Student: The target is a DUF47 domain-containing protein from Eubacteriales: MKRKPDHLMELLVSIAENMKDCGAVFRTPIKSKTDLKGFSEEVKNLESKGDSFVHETIIELNHAFITSIEQEDILLLAEKMDEVVDLMEELAAYYYIYDLEETDDYMETFQTNIGLATEELNTSIQLLANRAYKDIKEHTVNVKSYEEECDHTERKALRKLFKKFSDPVKLIQYKDLYEKLEDTMDACQDVAKALDTIVMKNM

The starting design is a 78-residue minibinder: SLTLNEKMKRYTRRKLAKFERRAAAGGLYGYLGDDERRFARRAHEGDPDDAELDARFLAIFERQAAPARELLEMLDRN

Modelled complex:
Amino acid sequence: MKRKPDHLMELLVSIAENMKDCGAVFRTPIKSKTDLKGFSEEVKNLESKGDSFVHETIIELNHAFITSIEQEDILLLAEKMDEVVDLMEELAAYYYIYDLEETDDYMETFQTNIGLATEELNTSIQLLANRAYKDIKEHTVNVKSYEEECDHTERKALRKLFKKFSDPVKLIQYKDLYEKLEDTMDACQDVAKALDTIVMKNM
Amino acid sequence: SLTLNEKMKRYTRRKLAKFERRAAAGGLYGYLGDDERRFARRAHEGDPDDAELDARFLAIFERQAAPARELLEMLDRN
């Protein structure tokens, strides 16, 4: 029995759409009235949904014969996108556990750029699924620009950390949050890097 | 040098270990390191909202772990 190559691309599109949906939820600034329990549950449910698509992707790869791109590249993209969602879900859990009162301007920059990056990556995966390889570079360049802004933002935030927070618990919490936000943006860039390599192989 | 099967197994083992660690930690606090988790639990001990959320997260971790075990067994047969 032979499975169609398009089903694996449909799974990658589903993973990417779910990642974009998670990024969209994450763009909302946290305020004192924010329901952090509900936020954490919403993001966890999206992570669980994405995990199910990745699980199905691995099942299909185990039986795959002919694919439009290399089977190892399909697995790599699925893994890298899963990591983006996994990190967002960890952040949402940390927000609740730390009882975060509000996101600051640095954190809002991260959340905005992560959301925008997941939109660009979703567009890139849809283009990949349609074999529109030449159109992908524009989007992966945008992701790199968002990562560069977040890297800059993290340095500024860490430099001012001790001046901003006199409470050592808040200092440790915000340091952890800034670092994990940057890790999330780095994970978005890792998807973009994988896409750049895959595009070069298939143009 | 890893084959596709070996890469799939490596990924699945990593996911399974994560789900199992979080389930063993009892839910939400499974996202924290050991020292942070011990401190956070003492600070939040007895909060019914935490217990309810922990139970829901624990259920999800257990539901994620079972398919990962089955998948790993399937991949080992190849």
């Amino acid at each position: 029995m032979k499975r169609k190559p398009d089903h694996l691309m449909e799974l990658l599109v589903s993973i990417a759409e779910n990642m974009k949906d998670c990024g969209a939820v994450f763009r909302t600034p946290i305020k004192s009235k924010t329901d952090l329990k509900g936020f954490s549950e919403e993001v966890k449910n999206l992570e669980s949904k994405g995990d199910s698509f990745v699980h199905e992707t691995i099942i299909e790869l185990n039986h795959a014969f002919i694919t439009s791109i290399e089977q190892e590249d399909i697995l790599l993209l699925a893994e890298k996108m899963d990591e983006v969602v996994d990190l967002m879900e960890e952040l949402a859990a940390y927000y609740y556990i730390y009882d975060l009162e509000e996101t600051d301007d640095y954190m809002e920059t991260f959340q905005t750029n992560i959301g925008l990056a997941t939109e660009e990556l979703n567009t890139s995966i849809q283009l990949l699924a349609n074999r529109a390889y030449k159109d992908i570079k524009e989007h992966t360049v945008n992701v790199k620009s968002y990562e560069e802004e977040c890297d800059h933002t993290e340095r500024k935030a860490l430099r001012k950390l001790f001046k901003k927070f006199s409470d050592p618990v808040k200092l440790i919490q915000y340091k952890d949050l800034y670092e994990k936000l940057e890790d999330t943006m780095d994970a978005c860039q890792d998807v973009a890097k994988a896409l750049d390599t895959i595009v070069m192989k298939n143009m | 040098s890893l084959t596709l099967n070996e890469k799939m197994k490596r990924y699945t083992r990593r996911k399974l270990a994560k789900f199992e660690r979080r389930a063993a930690a009892g839910g939400l606090y499974g996202y924290l390191g050991d020292d942070e988790r011990r401190f956070a639990r003492r600070a939040h001990e007895g909060d019914p909202d935490d217990a309810e959320l922990d139970a829901r997260f624990l259920a999800i971790f257990e539901r994620q772990a079972a398919p990962a075990r089955e998948l790993l067994e399937m991949l080992d047969r190849n």

Where do they meet?

Tutor: Along the target's helices. Binder helices 1 and 3 cover a largely nonpolar patch around target I58, and helix 1 also faces an acidic stretch including D82, D86, E89 and E90. A binder loop lies against target Y94, Y96 and I97, while helix 3 passes target K37, E41 and K44. All structures and binding effects here are computed, with no experimental check.

Student: What does the binder mutation R56→S do?

Tutor: R56, in helix 3, forms a salt bridge with target E41 but sits near positively charged K37. The variant ranks about the same. Serine makes no lasting contact, so losing an attraction and a repulsion together may even out.

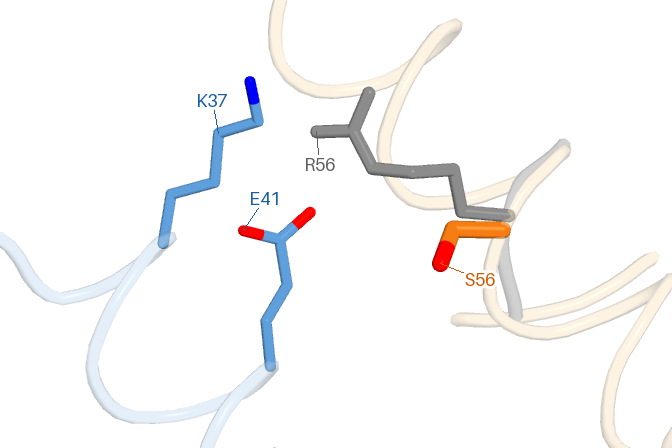
R56→S near target K37 and E41, with the old side chain gray, the new one orange and target residues blue. Each close-up shows one of several predicted models, with close polar atoms joined by dashes; the text follows the consensus of the predictions, so the two can differ.

Student: What about L4→Y, Y11→R and D49→Y together?

Tutor: In helix 1, L4 rests on target Q71, E72 and L75, while Y11 touches V54, I58 and E79 and hydrogen-bonds to D82. In helix 3, D49 pairs with target K37. Computed binding goes down sharply. The binder cannot be placed reliably, so contacts cannot tell us which mutation is responsible.

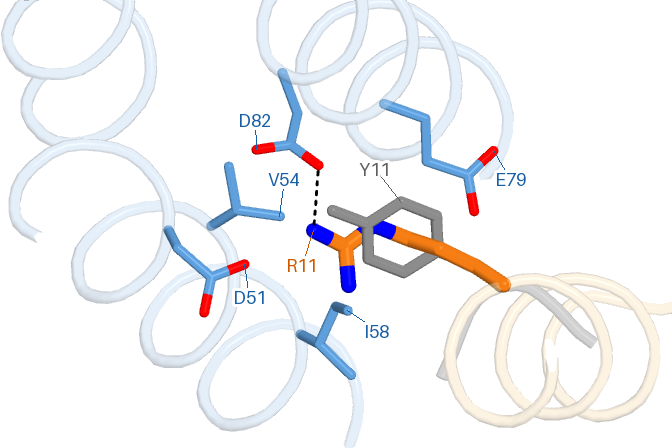
Y11→R with target D51, V54, I58, E79 and D82.

Student: And Y31→R?

Tutor: This loop tyrosine lies against target E89, E90, A93 and Y94, hydrogen-bonding to E89. The modelled interaction gets stronger, making this variant the baseline, the design that further mutations build on. Arginine forms salt bridges with E89 and E90 while touching A93, Y94 and I97. It probably suits this boundary by offering a positive tip to the acids and a hydrocarbon stem to their nonpolar neighbors.

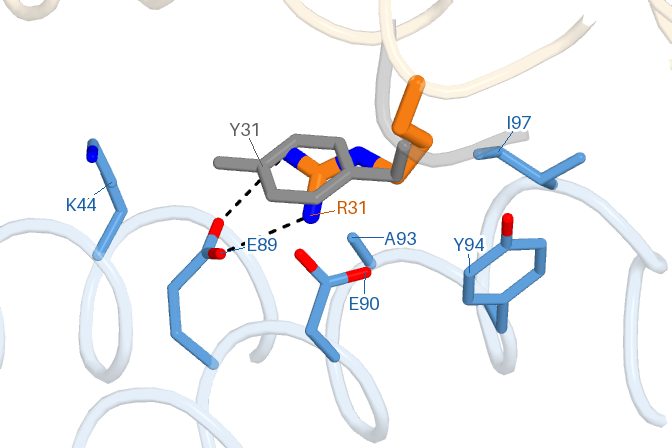
Y31→R with target E89, E90, A93, Y94 and I97.

Student: How does A25→G fare?

Tutor: A25, in helix 1, has no persistent target contact. Predicted binding is essentially unchanged. Glycine has none either, suggesting the methyl group matters little.

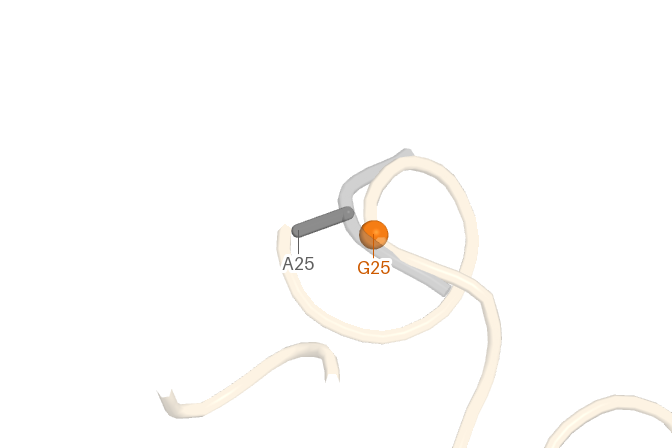
A25→G, with no target residue near enough to show.

Student: Suppose we combine D50→A, R56→F and F57→L.

Tutor: All sit in helix 3. D50 hydrogen-bonds to target Y96, R56 pairs with E41, and F57 touches S40, E41 and K44. The combination is predicted to boost binding and joins the baseline. A50 rests against Y96 with a backbone hydrogen bond, F56 contacts E41, and L57 contacts K44. Elsewhere, binder K18 gains a salt bridge to target E90. Nonpolar packing may suit this stretch, but no single mutation can take the credit.

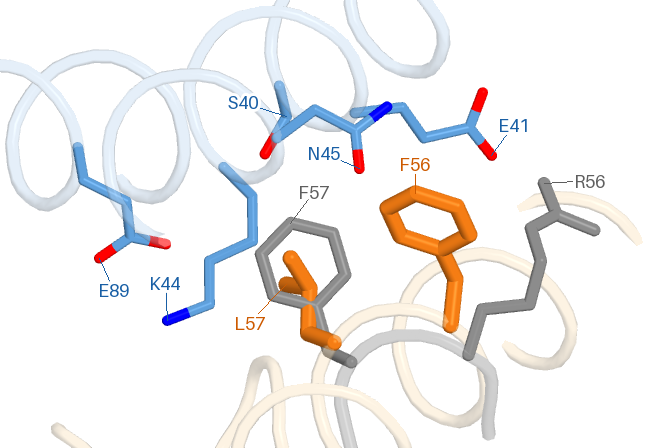
F57→L and R56→F near target S40, E41, K44 and N45.

Student: What happens with P67→L?

Tutor: P67, in helix 3, meets target H55 through packing and a backbone hydrogen bond. The ranking hardly moves. Leucine only grazes H55, so those contacts seem dispensable.

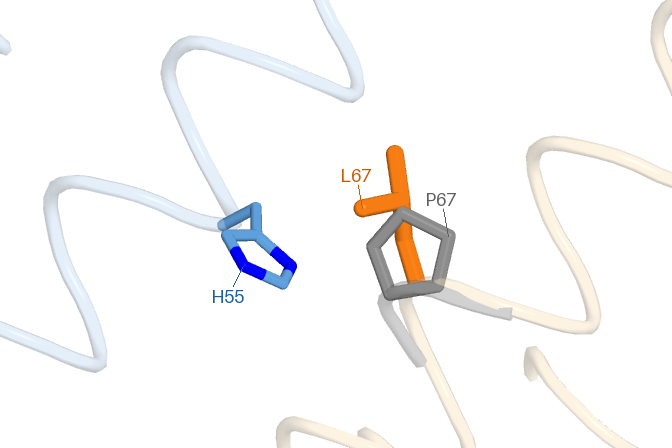
P67→L beside target H55.

Student: And L32→W, in the loop?

Tutor: L32 nestles against target Y94 and I97. The variant is a poorer predicted binder. Tryptophan keeps both contacts, hydrogen-bonds to Y94 and reaches Y98, but binder R31 loses touch with target I97. The bulky ring may disturb its neighbor's fit.

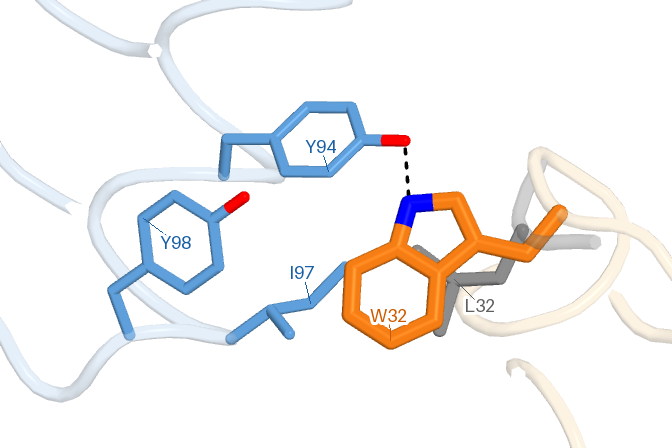
L32→W with target Y94, I97 and Y98.

Student: What does F19→Y change?

Tutor: F19, in helix 1, leans on target D51. Computed binding holds about level. The new hydroxyl hydrogen-bonds to D51, while binder K18 loses its bridge to target E90, perhaps an even trade.

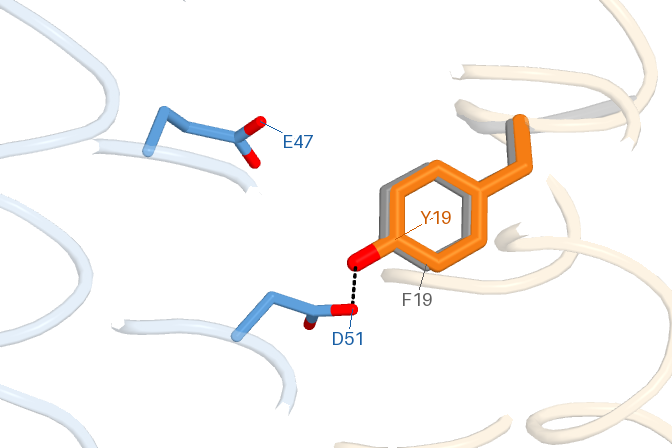
F19→Y near target E47 and D51.

Student: How about Y11→M, E52→D and P67→Q?

Tutor: Y11 contacts target V54, I58, E79 and D82; E52, in helix 3, bridges to K37; and P67 meets H55. This variant roughly ties with the baseline. M11 retains only E79, D52 touches K37 without the bridge, and Q67 brushes H55. New contacts, including a salt bridge from binder R14 to target E79, may compensate.

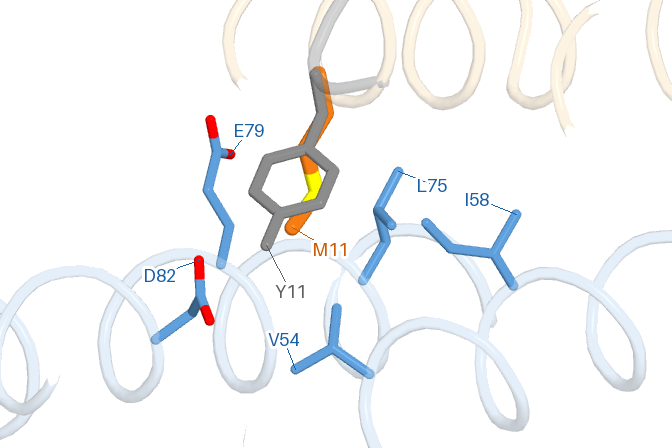
Y11→M with target V54, I58, L75, E79 and D82.

Student: And Y11→F alone?

Tutor: Tyrosine's ring covers target V54, I58 and E79, with a hydrogen bond to D82. The modelled interaction is about as strong as before. Phenylalanine touches the same residues without that bond, suggesting the hydroxyl is optional.

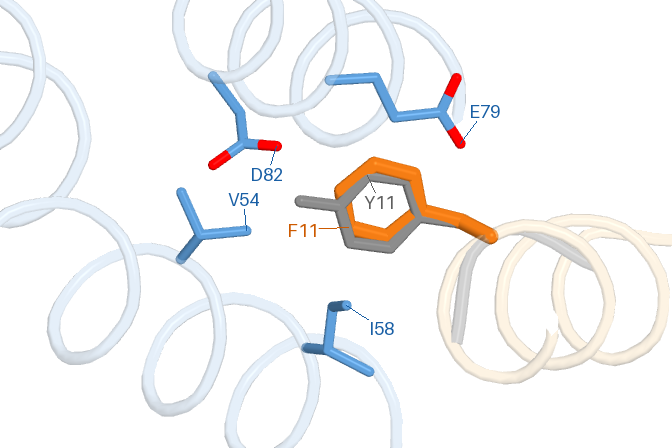
Y11→F with target V54, I58, E79 and D82.

Student: What follows from L71→E?

Tutor: L71, in helix 3, sits against target H55 and I58. The mutation is predicted to diminish binding greatly. No dependable arrangement of the complex emerges, plausibly because burying a charge against I58 is costly.

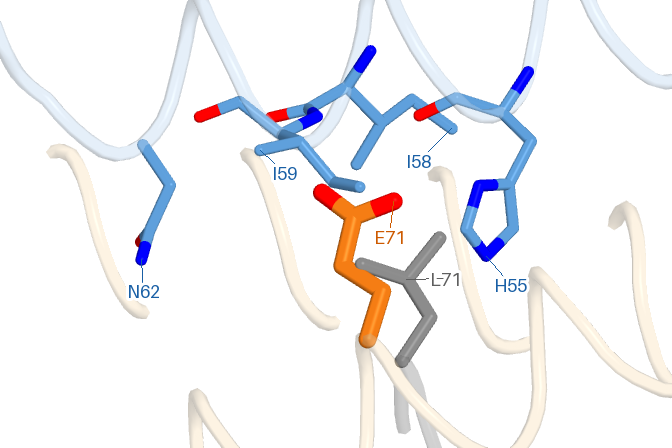
L71→E, overlaid on the earlier design's pose, near target H55, I58, I59 and N62.

Student: What about the binder's L75→D?

Tutor: That leucine, a helical turn along, touches target I58 and N62. Computed binding goes down. Aspartate leaves I58 and scarcely reaches N62, and binder M8 also loses N62. A short, charged side chain probably covers this patch poorly.

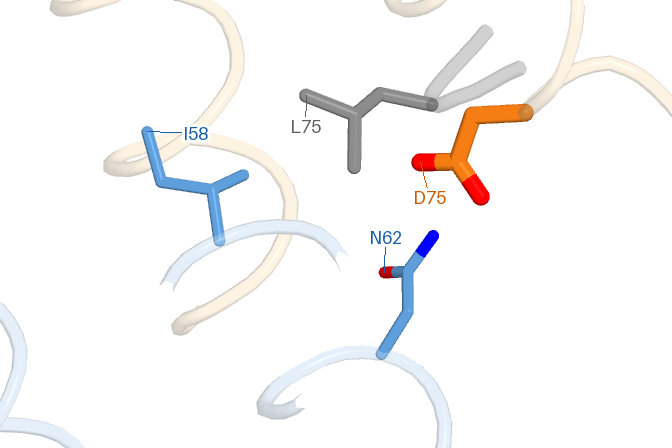
L75→D near target I58 and N62.

Student: And D49→Q, A68→S and L75→V together?

Tutor: Along helix 3, D49 touches target K37, A68 skims H55, and L75 covers I58 and N62. The variant ranks worse. Q49 and S68 behave much like their predecessors, but valine hardly reaches its partners, and binder P67 loses target H55. Looser packing is a plausible cause, though the mutations are not separated.

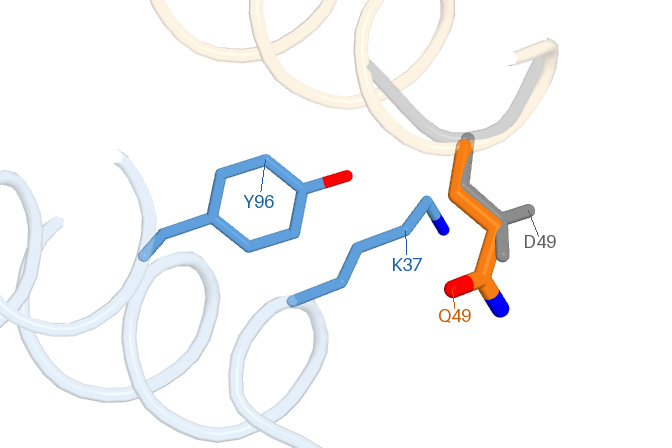
D49→Q near target K37 and Y96.

Student: What do Y11→L, D47→N and E52→F do?

Tutor: Y11 spans target V54, I58, E79 and D82, loop residue D47 grazes Y96, and E52 pairs with K37. The modelled interaction gets much weaker. L11 keeps I58 and E79, N47 still grazes Y96, and F52 touches K37 without a salt bridge. Binder K15, K18 and R31 lose bridges to target acids, although other bridges form. The variant containing Y11→M tolerates several of the same losses, so the contacts do not clearly explain a drop this large.

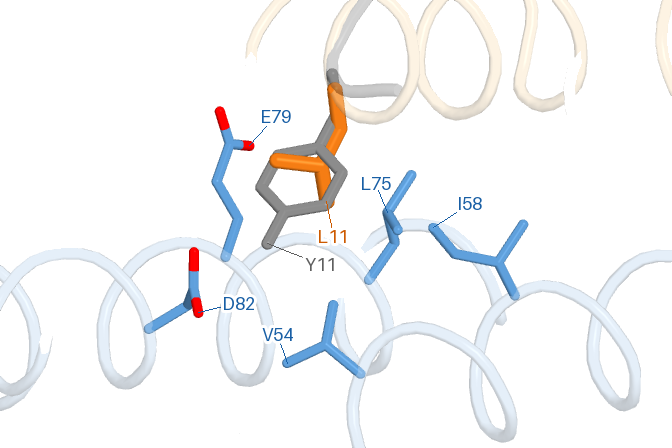
Y11→L with target V54, I58, L75, E79 and D82.

Student: How does L4→I compare?

Tutor: L4 lies against target Q71, E72 and L75. Predicted binding stays much the same. Isoleucine keeps those partners, so either shape seems to fit.

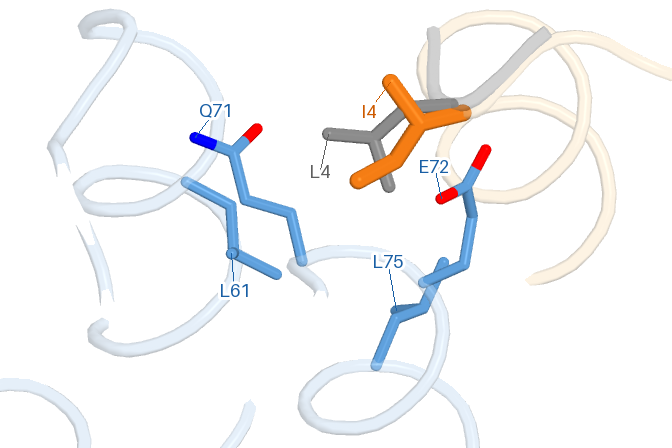
L4→I with target L61, Q71, E72 and L75.

Student: Which design comes out best overall?

Tutor: The baseline carrying Y31→R, D50→A, R56→F and F57→L, which ranks far better than the start: SLTLNEKMKRYTRRKLAKFERRAAAGGLYGRLGDDERRFARRAHEGDPDAAELDAFLLAIFERQAAPARELLEMLDRN

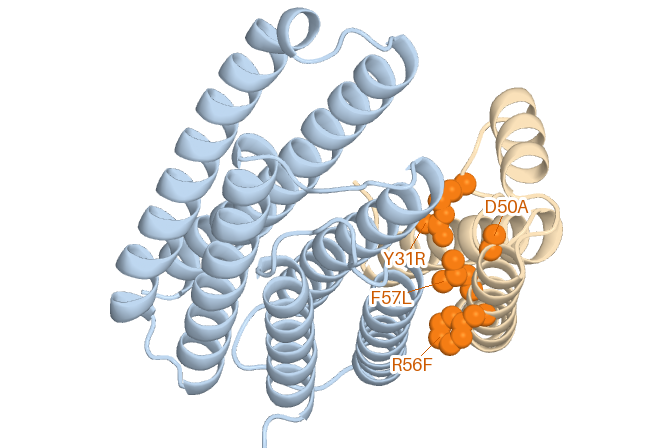
The final complex, with the target pale blue, the binder pale orange and the mutated side chains as orange spheres.

Student: So what does this target want from a binder?

Tutor: The predictions favor arginine at binder position 31, linking target E89 and E90 to the surface around Y94 and I97, with leucine beside it at 32. They favor A50, F56 and L57 as a set, against target Y96, E41 and K44, and leucines at 71 and 75 over target I58. The best design also keeps K15, K18 and R22 facing the target's acids, though these are never varied.

Binder position 11 accepts tyrosine or phenylalanine, and position 4 leucine or isoleucine. An extra hydrogen bond does not guarantee better computed binding. The predictions argue against tryptophan at 32, possibly against a shorter side chain at 75, and clearly against negative charge at 75 or, above all, 71.